# Mutating a nanobody against a PilZ domain protein

The target is a PilZ domain-containing protein from Pseudomonadota.

Target sequence: MALSQNFLRRRDPRQRVSFTAILECRGVSQNVRVVDFSATGLRVDGIQGLATGDPIQISFSPDIVLTGEIAWCVWHKAGIKLVSALDEAHPAYLFLSDQASAIEQLRIRAIAAIAKERAGSTGHSGSGSL

Starting nanobody, numbered sequentially along the chain: QVQLQESGGGLVQAGGSLRLSCAASGSDVSGFPFGWYRQAPGKEREQVAGITSDGTTRYADSVKGRFTISRDNDTVYLQMNSLKPEDTAVYYCAAVRIDEDDPGSGSQYWGQGTQVTVSS

In silico complex, binder last:
């Protein structure tokens, strides 16, 4: 219990994702790309016609709908403050965690590919690479 | 806290140029994205230009090729060339502090605005 609190800083750091969601503000829907999240907020890209303080709903799927407001926006990017923090059992958090795992796996493979190329073509990264 | 102060507005003939400045004070803003917005009478406020902390710029279609946003330390500029009567508006500078650990905890700061009037 105490260990999980020390290791579960879900708010601080944010996690990267990349998926399309539907954002609704005052009855007008638009597609946006969710690019990172914390337990209390989302960052989105591709927004239009939104301003700080706008109340919004954002849907990851027909069954996962969150309520929040625009905390900041610059050009086509915005931060969303969620009405309620997401706990680990929340369906939206599980969805976000799955998306974050997918992006992290791609990042790990890219780093490994760069390291392999730096080590040379022979593949002799033997015991020295430990 | 961040405080923004616009300057450089005024009356200009169509086809003329103006350079707006936005001076930031109160905190270090080197990592903040900035934007220029405008609001004409009876219209909604619209973003006309933006600049990220790494220097990437973006423009509304209505001003592309005529307006240039730039940044020098804690000052952001908007060079406005080939001005048209429809560019008449109050121009606002805005800055965003984005929380690195919580995307929903950022702050947006606004200046008080500077009037630009383009006569035909």
């Amino acid at each position: 219990m105490a260990l999980s609190q020390n290791f579960l800083r879900r708010r601080d750091p944010r996690q990267r994702v990349s998926f399309t969601a539907i954002l609704e503000c005052r009855g007008v829907s638009q597609n946006v790309r969710v690019v990172d999240f914390s337990a209390t907020g989302l960052r989105v890209d591709g927004i239009q016609g939104l301003a700080t303080g706008d109340p919004i709903q954002i849907s990851f799927s027909p069954d996962i709908v969150l309520t929040g407001e625009i905390a900041w926006c610059v050009w086509h990017k915005a931060g969303i403050k969620l009405v309620s923090a997401l706990d680990e059992a929340h369906p939206a958090y599980l969805f976000l965690s799955d998306q974050a795992s997918a992006i992290e796996q791609l990042r790990i493979r890219a780093i490994a590919a760069i390291a392999k190329e730096r080590a040379g073509s022979t593949g002799h990264s033997g015991s020295g690479s430990l | 806290q961040v405080q923004l102060q616009e300057s450089g507005g005024g009356l200009v003939q169509a086809g003329g140029s103006l350079r707006l400045s936005c001076a930031a004070s109160g905190s270090d803003v080197s990592g903040f994205p900035f934007g220029w917005y405008r609001q004409a009478p009876g219209k909604e406020r619209e973003q006309v230009a933006g600049i990220t902390s790494d220097g990437t710029t973006r423009y509304a279609d209505s001003v592309k090729g005529r307006f240039t946003i730039s940044r020098d330390n804690d000052t952001v500029y908007l060079q406005m060339n080939s001005l048209k009567p429809e560019d008449t508006a109050v121009y606002y500078c805005a800055a965003v502090r984005i929380d690195e650990d919580d995307p929903g905890s950022g702050s947006q700061y606004w200046g008080q605005g500077t009037q630009v009037t383009v006569s035909s």

All structures and binding outcomes here are computer predictions, and none has been measured.

## R58K/D102E/S105V

What does R58K in the nanobody's CDR2 do together with D102E and S105V in CDR3?

Result: The variant is predicted to bind better than the starting design and becomes the current lead.

Lys58 rests against the target's Trp75, as arginine did. Glu102 keeps the hydrogen bonds to the target's Ser38 and Thr40 but loses the salt bridge to Arg11. Val105 adds a light touch on the target's Trp72, and the binder's Pro103 gains contact with target Ser38. No single mutation can take the credit.

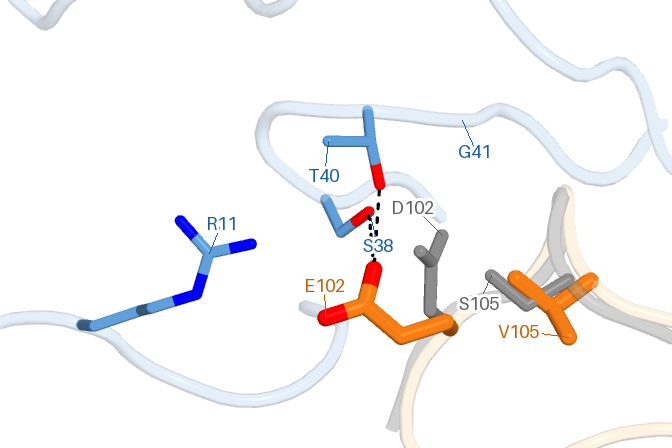
D102E and S105V near the target's Arg11, Ser38, Thr40 and Gly41, with old side chains in gray, new ones in orange and target residues in blue. These views use one predicted model apiece and draw its polar contacts as dashes; the text follows the consensus of the predictions, so the two can differ.

## Y59H/E100D/G106Q

How does Y59H in CDR2 combine with E100D and G106Q in CDR3?

Result: This variant falls far behind the current lead in the prediction.

The model cannot place it reliably. In the lead, Glu100 makes a backbone hydrogen bond to the target's Arg14, Tyr59 brushes Trp75, and Gly106 lies beside Ala71 and Trp72. Glutamine may crowd the glycine's spot, though any of the three changes could be responsible.

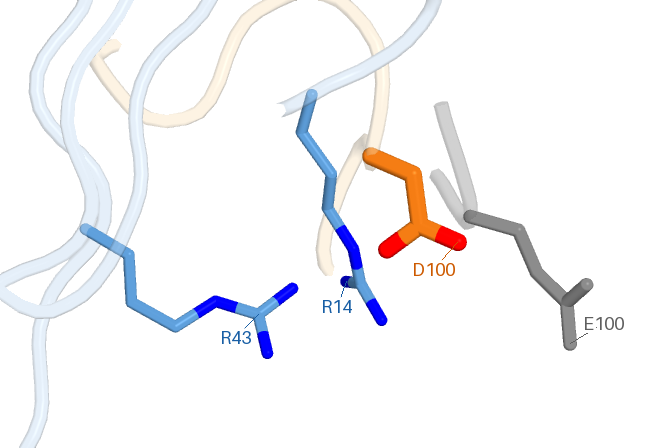
E100D laid onto the lead's pose, with the target's Arg14 and Arg43.

## Y59L

What if Y59L trades an aromatic ring in CDR2 for an aliphatic side chain?

Result: Predicted binding is about the same, and the current lead stays.

Leucine grazes the target's Trp75 just as tyrosine does, so the ring and its hydroxyl seem to contribute little.

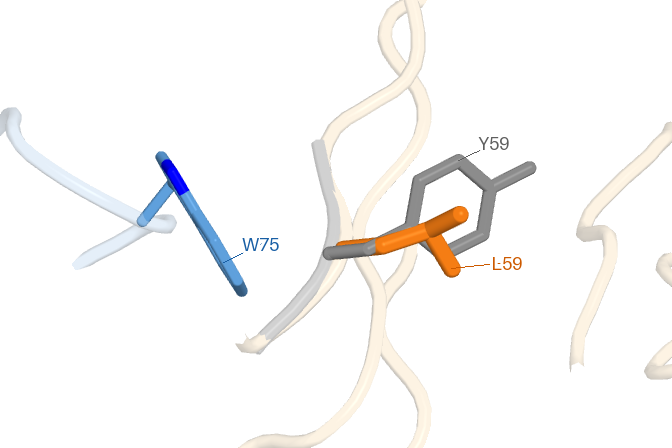
Y59L beside the target's Trp75, with the old binder laid onto the new pose.

## G106W

What happens when G106W puts the largest side chain in place of the smallest in CDR3?

Result: By the model, the variant is much less likely to bind.

Gly106 only skims the target's Ala71 and Trp72, yet tryptophan here leaves no dependable pose. There may be no room for a side chain, or the loop may need glycine's backbone freedom. Either would also fit the earlier variant containing G106Q.

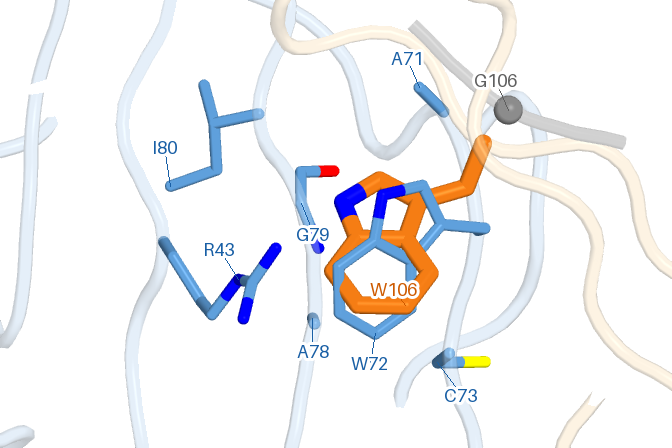
G106W laid onto the lead's pose, among target residues including Arg43, Ala71, Trp72 and Ile80.

## R97Y

How does R97Y, which replaces a positive charge in CDR3 with an aromatic ring, fare?

Result: It comes out ahead in the prediction and becomes the current lead.

Arg97 has no consistent contact with the target, while tyrosine just reaches the target's Trp72. Meanwhile, the binder's Asp101 loses contact with target Pro13. These small shifts hardly explain the gain, which may come from tyrosine supporting the loop's shape.

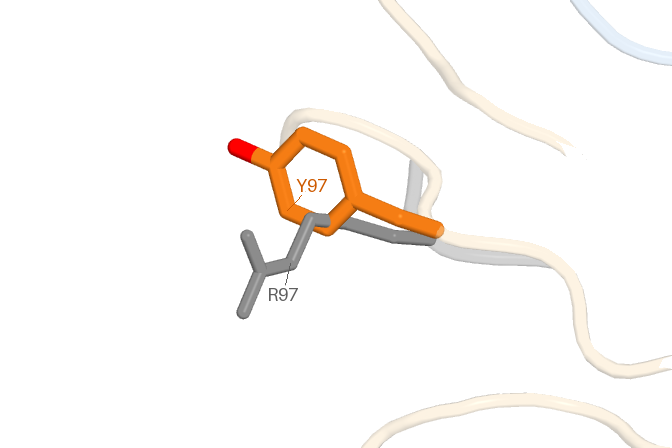
R97Y, with no target residue close enough to be drawn.

## D54G/E102D/V105G

What comes of D54G in CDR2 alongside E102D and V105G in CDR3?

Result: The variant is predicted to bind worse, so the current lead holds.

Position 54 stays clear of the target with either residue. Asp102 keeps the hydrogen bonds to the target's Ser38 and Thr40, while Gly105 gives up valine's light contact with Ala71 and Trp72. The binder's Pro103 gains contact with target Asp36, and its Gln108 bonds to the backbone of target Cys73. The contacts offer no clear reason for the decline.

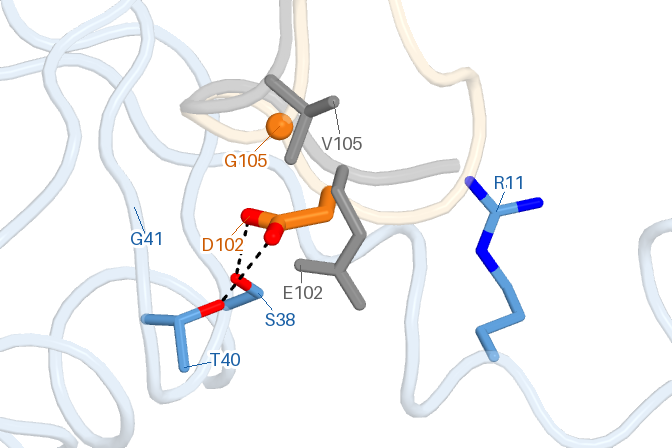
E102D and V105G near the target's Arg11, Ser38, Thr40 and Gly41.

## Y97V/E102D/P103S

What do Y97V, E102D and P103S do together in CDR3?

Result: The prediction puts this variant far behind the current lead.

No convincing complex emerges. In the lead, Pro103 nestles among the target's Arg14, Phe37, Ser38, Gly41, Leu42 and Arg43, and its backbone hydrogen-bonds to Trp72. Serine would offer less nonpolar surface and a looser backbone. That makes P103S a plausible cause, but the variant also removes Tyr97 and shortens Glu102.

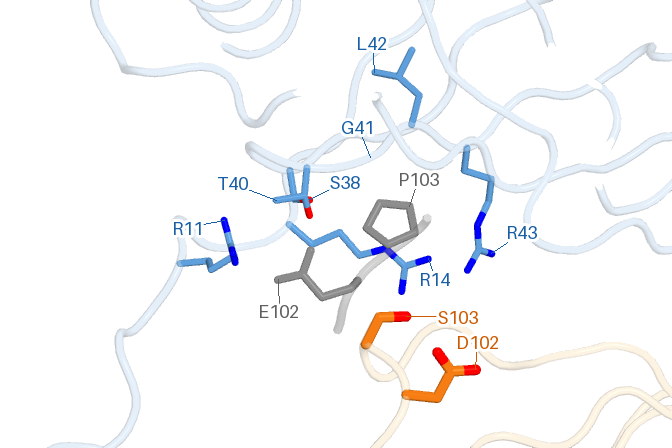
P103S and E102D laid onto the lead's pose, with target residues including Arg14, Ser38, Leu42 and Arg43.

## I98S

What is the effect of I98S, a switch from hydrophobic to small and polar in CDR3?

Result: Predicted binding is far worse than the current lead's.

Ile98 lies against the target's Trp72, and with serine the model loses confidence in the pose. This single mutation suggests that covering the tryptophan's ring with a nonpolar side chain is central to the interface.

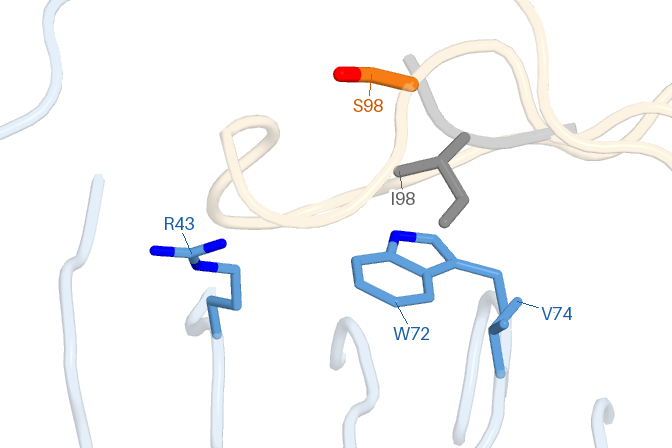
I98S with the target's Arg43, Trp72 and Val74.

## P33H

What happens when P33H exchanges proline for histidine in CDR1?

Result: The variant is more likely to bind, by the model, and takes over as the current lead.

Although Pro33 touches the target's Val74 in the starting design, neither it nor histidine makes a lasting target contact in this comparison. Elsewhere, the binder's Gln108 gains a hydrogen bond to the backbone of target Cys73. Any benefit is probably indirect.

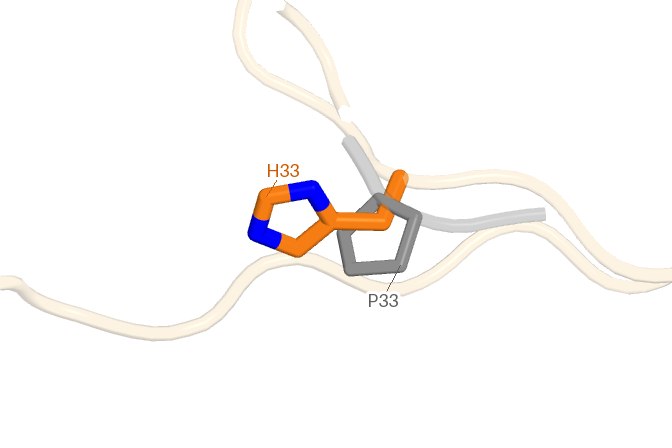
P33H, with no target residue near enough to appear.

## V105G

What does V105G do on its own in CDR3?

Result: It comes out level in the prediction and is not carried forward.

Valine's glancing contact with the target's Trp72 gives way to a backbone hydrogen bond with the same residue. The binder's Pro103 and Gln108 pick up packing against target Asp36 and Thr52, respectively, and its Lys58 is no longer close to target Lys77. The valine side chain appears dispensable.

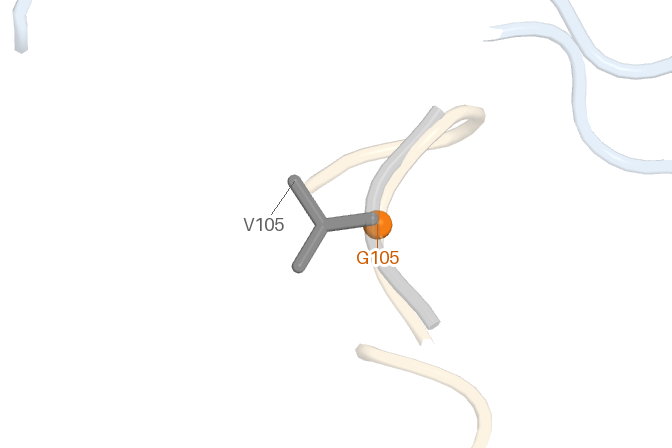
V105G, with no target residue within drawing range.

## K58R/E102D/V105G

How does K58R in CDR2 fare with E102D and V105G in CDR3?

Result: The combination comes out behind the current lead in the prediction.

Arg58 still leans on the target's Trp75 and avoids the like charge of Lys77. Asp102 still bonds to target Ser38 and Thr40, and Gly105 bonds through its backbone to Trp72. The binder's Val96 and Pro103 add contacts with target Trp72 and Asp36, respectively.

Nothing here explains the drop. Since V105G alone makes little difference, and every variant containing E102D has done worse, the shorter acid is a suspect.

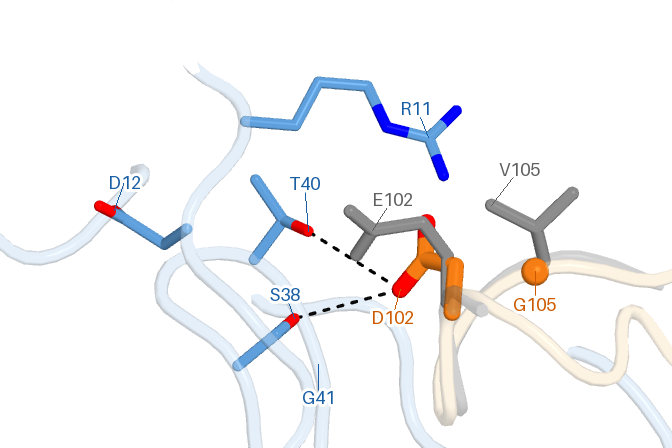
E102D and V105G with the target's Arg11, Asp12, Ser38, Thr40 and Gly41.

## Y59E

What if Y59E brings a negative charge into CDR2?

Result: The model expects about the same binding, leaving the current lead in place.

Glutamate, like tyrosine, only brushes the target's Trp75. The binder's Ala60 gains contact with that ring, and its Lys58 is no longer near target Lys77. With aromatic, aliphatic and acidic residues all tolerated, position 59 looks peripheral.

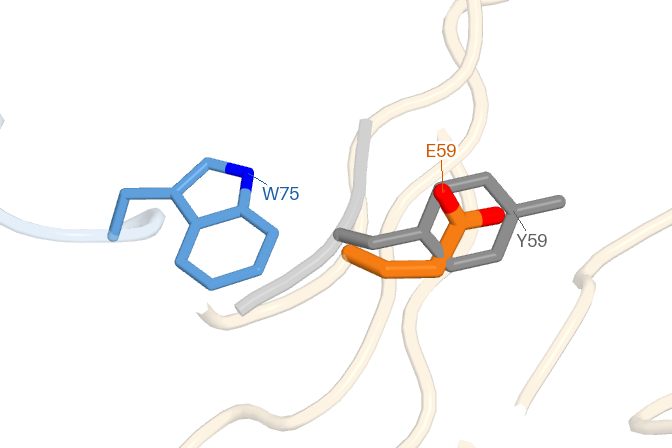
Y59E next to the target's Trp75.

## D101Y/G104Q/V105L

What follows when D101Y, G104Q and V105L enlarge three CDR3 residues at once?

Result: The variant is predicted to bind far worse than the current lead.

The model finds no trustworthy pose. In the lead, Asp101 and Val105 lightly touch the target's Arg14 and Trp72, respectively, while Gly104 sits close to Gly41, Leu42, Ala71, Gly79, Ile80 and Lys81. Glutamine may not fit in such an enclosed spot, though it is not tested alone.

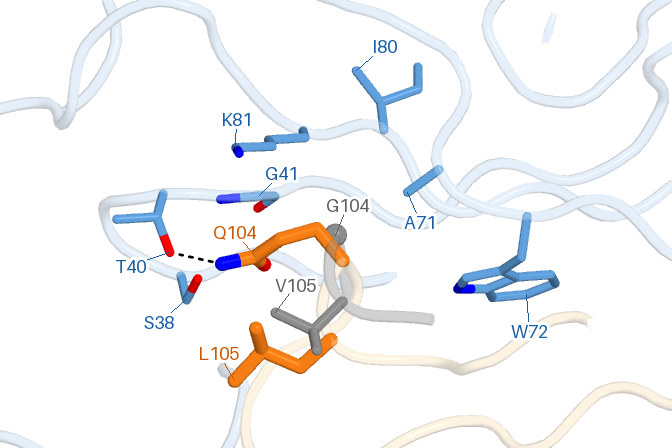
G104Q and V105L among target residues including Gly41, Ala71, Trp72, Ile80 and Lys81.

## D28N

What does D28N, which removes a charge from CDR1, change?

Result: Predicted binding barely moves, and the current lead is kept.

Neither aspartate nor asparagine makes a stable contact with the target, which probably explains the indifference.

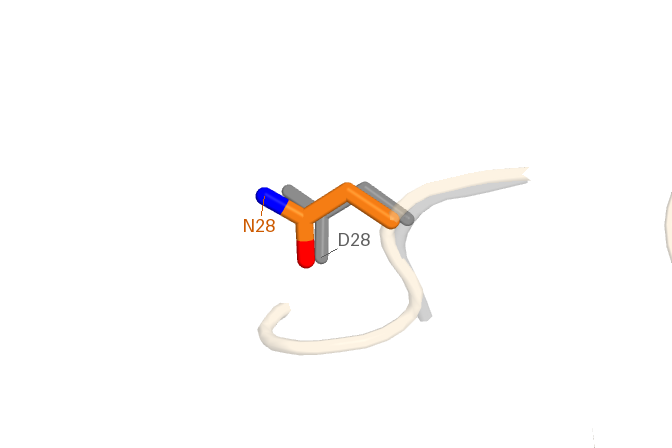
D28N, with no target residue close enough to show.

## V96K/I98K/P103Q

How do V96K, I98K and P103Q, three polar replacements in CDR3, play out?

Result: By the model, this variant is far less likely to bind.

It cannot be positioned with confidence. In the lead, Val96 covers the target's Val74, Ile98 meets Trp72, and Pro103 fills the site around Phe37 and Leu42. Burying charged or polar groups there is probably costly, consistent with I98S, but the three effects cannot be separated.

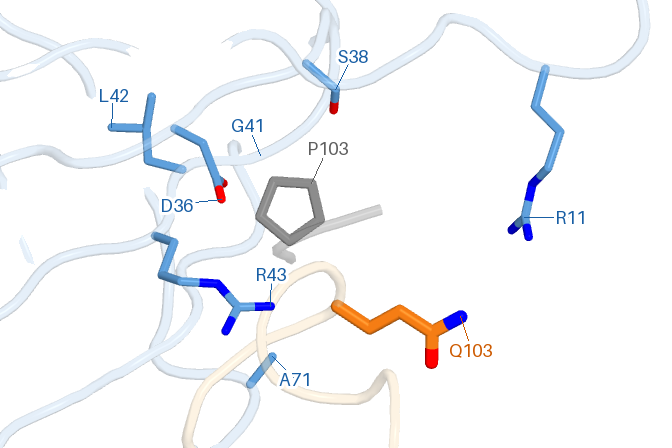
P103Q laid onto the lead's pose, with target residues including Asp36, Ser38, Leu42 and Arg43.

## K58R

What does K58R alone, restoring the original CDR2 arginine, do?

Result: It ties with the current lead in the prediction and is not adopted.

Both side chains lie on the target's Trp75, near the like charge of Lys77. With K58R and V105G each neutral alone, suspicion for the K58R/E102D/V105G decline shifts further toward E102D, although the combination itself could be responsible.

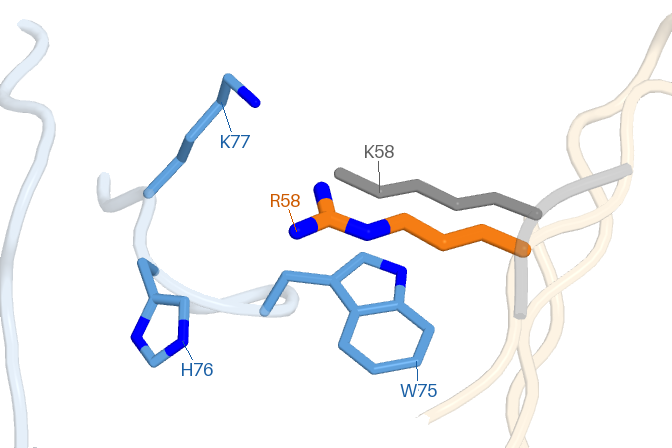
K58R with the target's Trp75, His76 and Lys77.

## G50L

What happens when G50L adds a hydrophobic side chain to CDR2?

Result: The variant is predicted to bind about as well, so the current lead remains.

Glycine only skims the target's Trp75, whereas leucine presses against both Val74 and Trp75. The binder's Lys58 also ends up clear of target Lys77. There is apparently room here, but extra contact brings no predicted advantage.

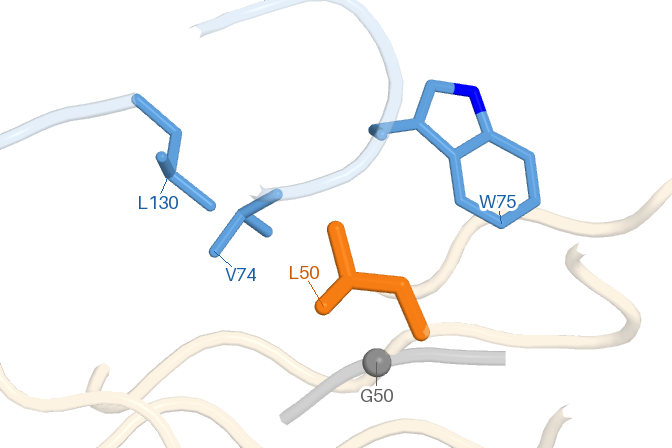
G50L with the target's Val74, Trp75 and Leu130.

## The best design

The overall best carries P33H/R58K/R97Y/D102E/S105V. It is predicted to bind far better than the start, with moderate confidence in the modelled interface.

Final sequence: QVQLQESGGGLVQAGGSLRLSCAASGSDVSGFHFGWYRQAPGKEREQVAGITSDGTTKYADSVKGRFTISRDNDTVYLQMNSLKPEDTAVYYCAAVYIDEDEPGVGSQYWGQGTQVTVSS

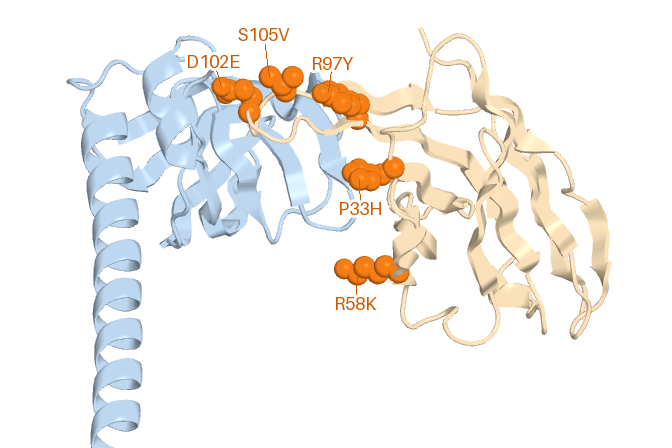
The final complex, with the target in pale blue, the binder in pale orange and side chains that differ from the start as orange spheres.

## What this target wants from a binder

The predictions favor a CDR3 that lays nonpolar side chains on the target's strands: Ile98 on Trp72, Val96 on Val74, and Pro103 in the site around Phe37, Leu42 and Arg43. The evidence is strongest for Ile98, the only one of these mutated alone.

Hydrogen bonds surround that core. The binder's Glu102 pairs with target Ser38 and Thr40, and glutamate is tentatively preferred over aspartate. Glu100 makes a backbone bond to target Arg14, and Gln108 bonds to target Thr52 and the Cys73 backbone. The target's Trp75 is covered by the binder's framework Gln47 and by lysine or arginine at position 58.

The model also favors the binder's Tyr97 and His33, probably for indirect reasons, and tolerates the single substitutions tried at 28, 50, 59 and 105. It argues against polar replacements in the nonpolar core and against large side chains at the binder's Gly106 and, less certainly, Gly104.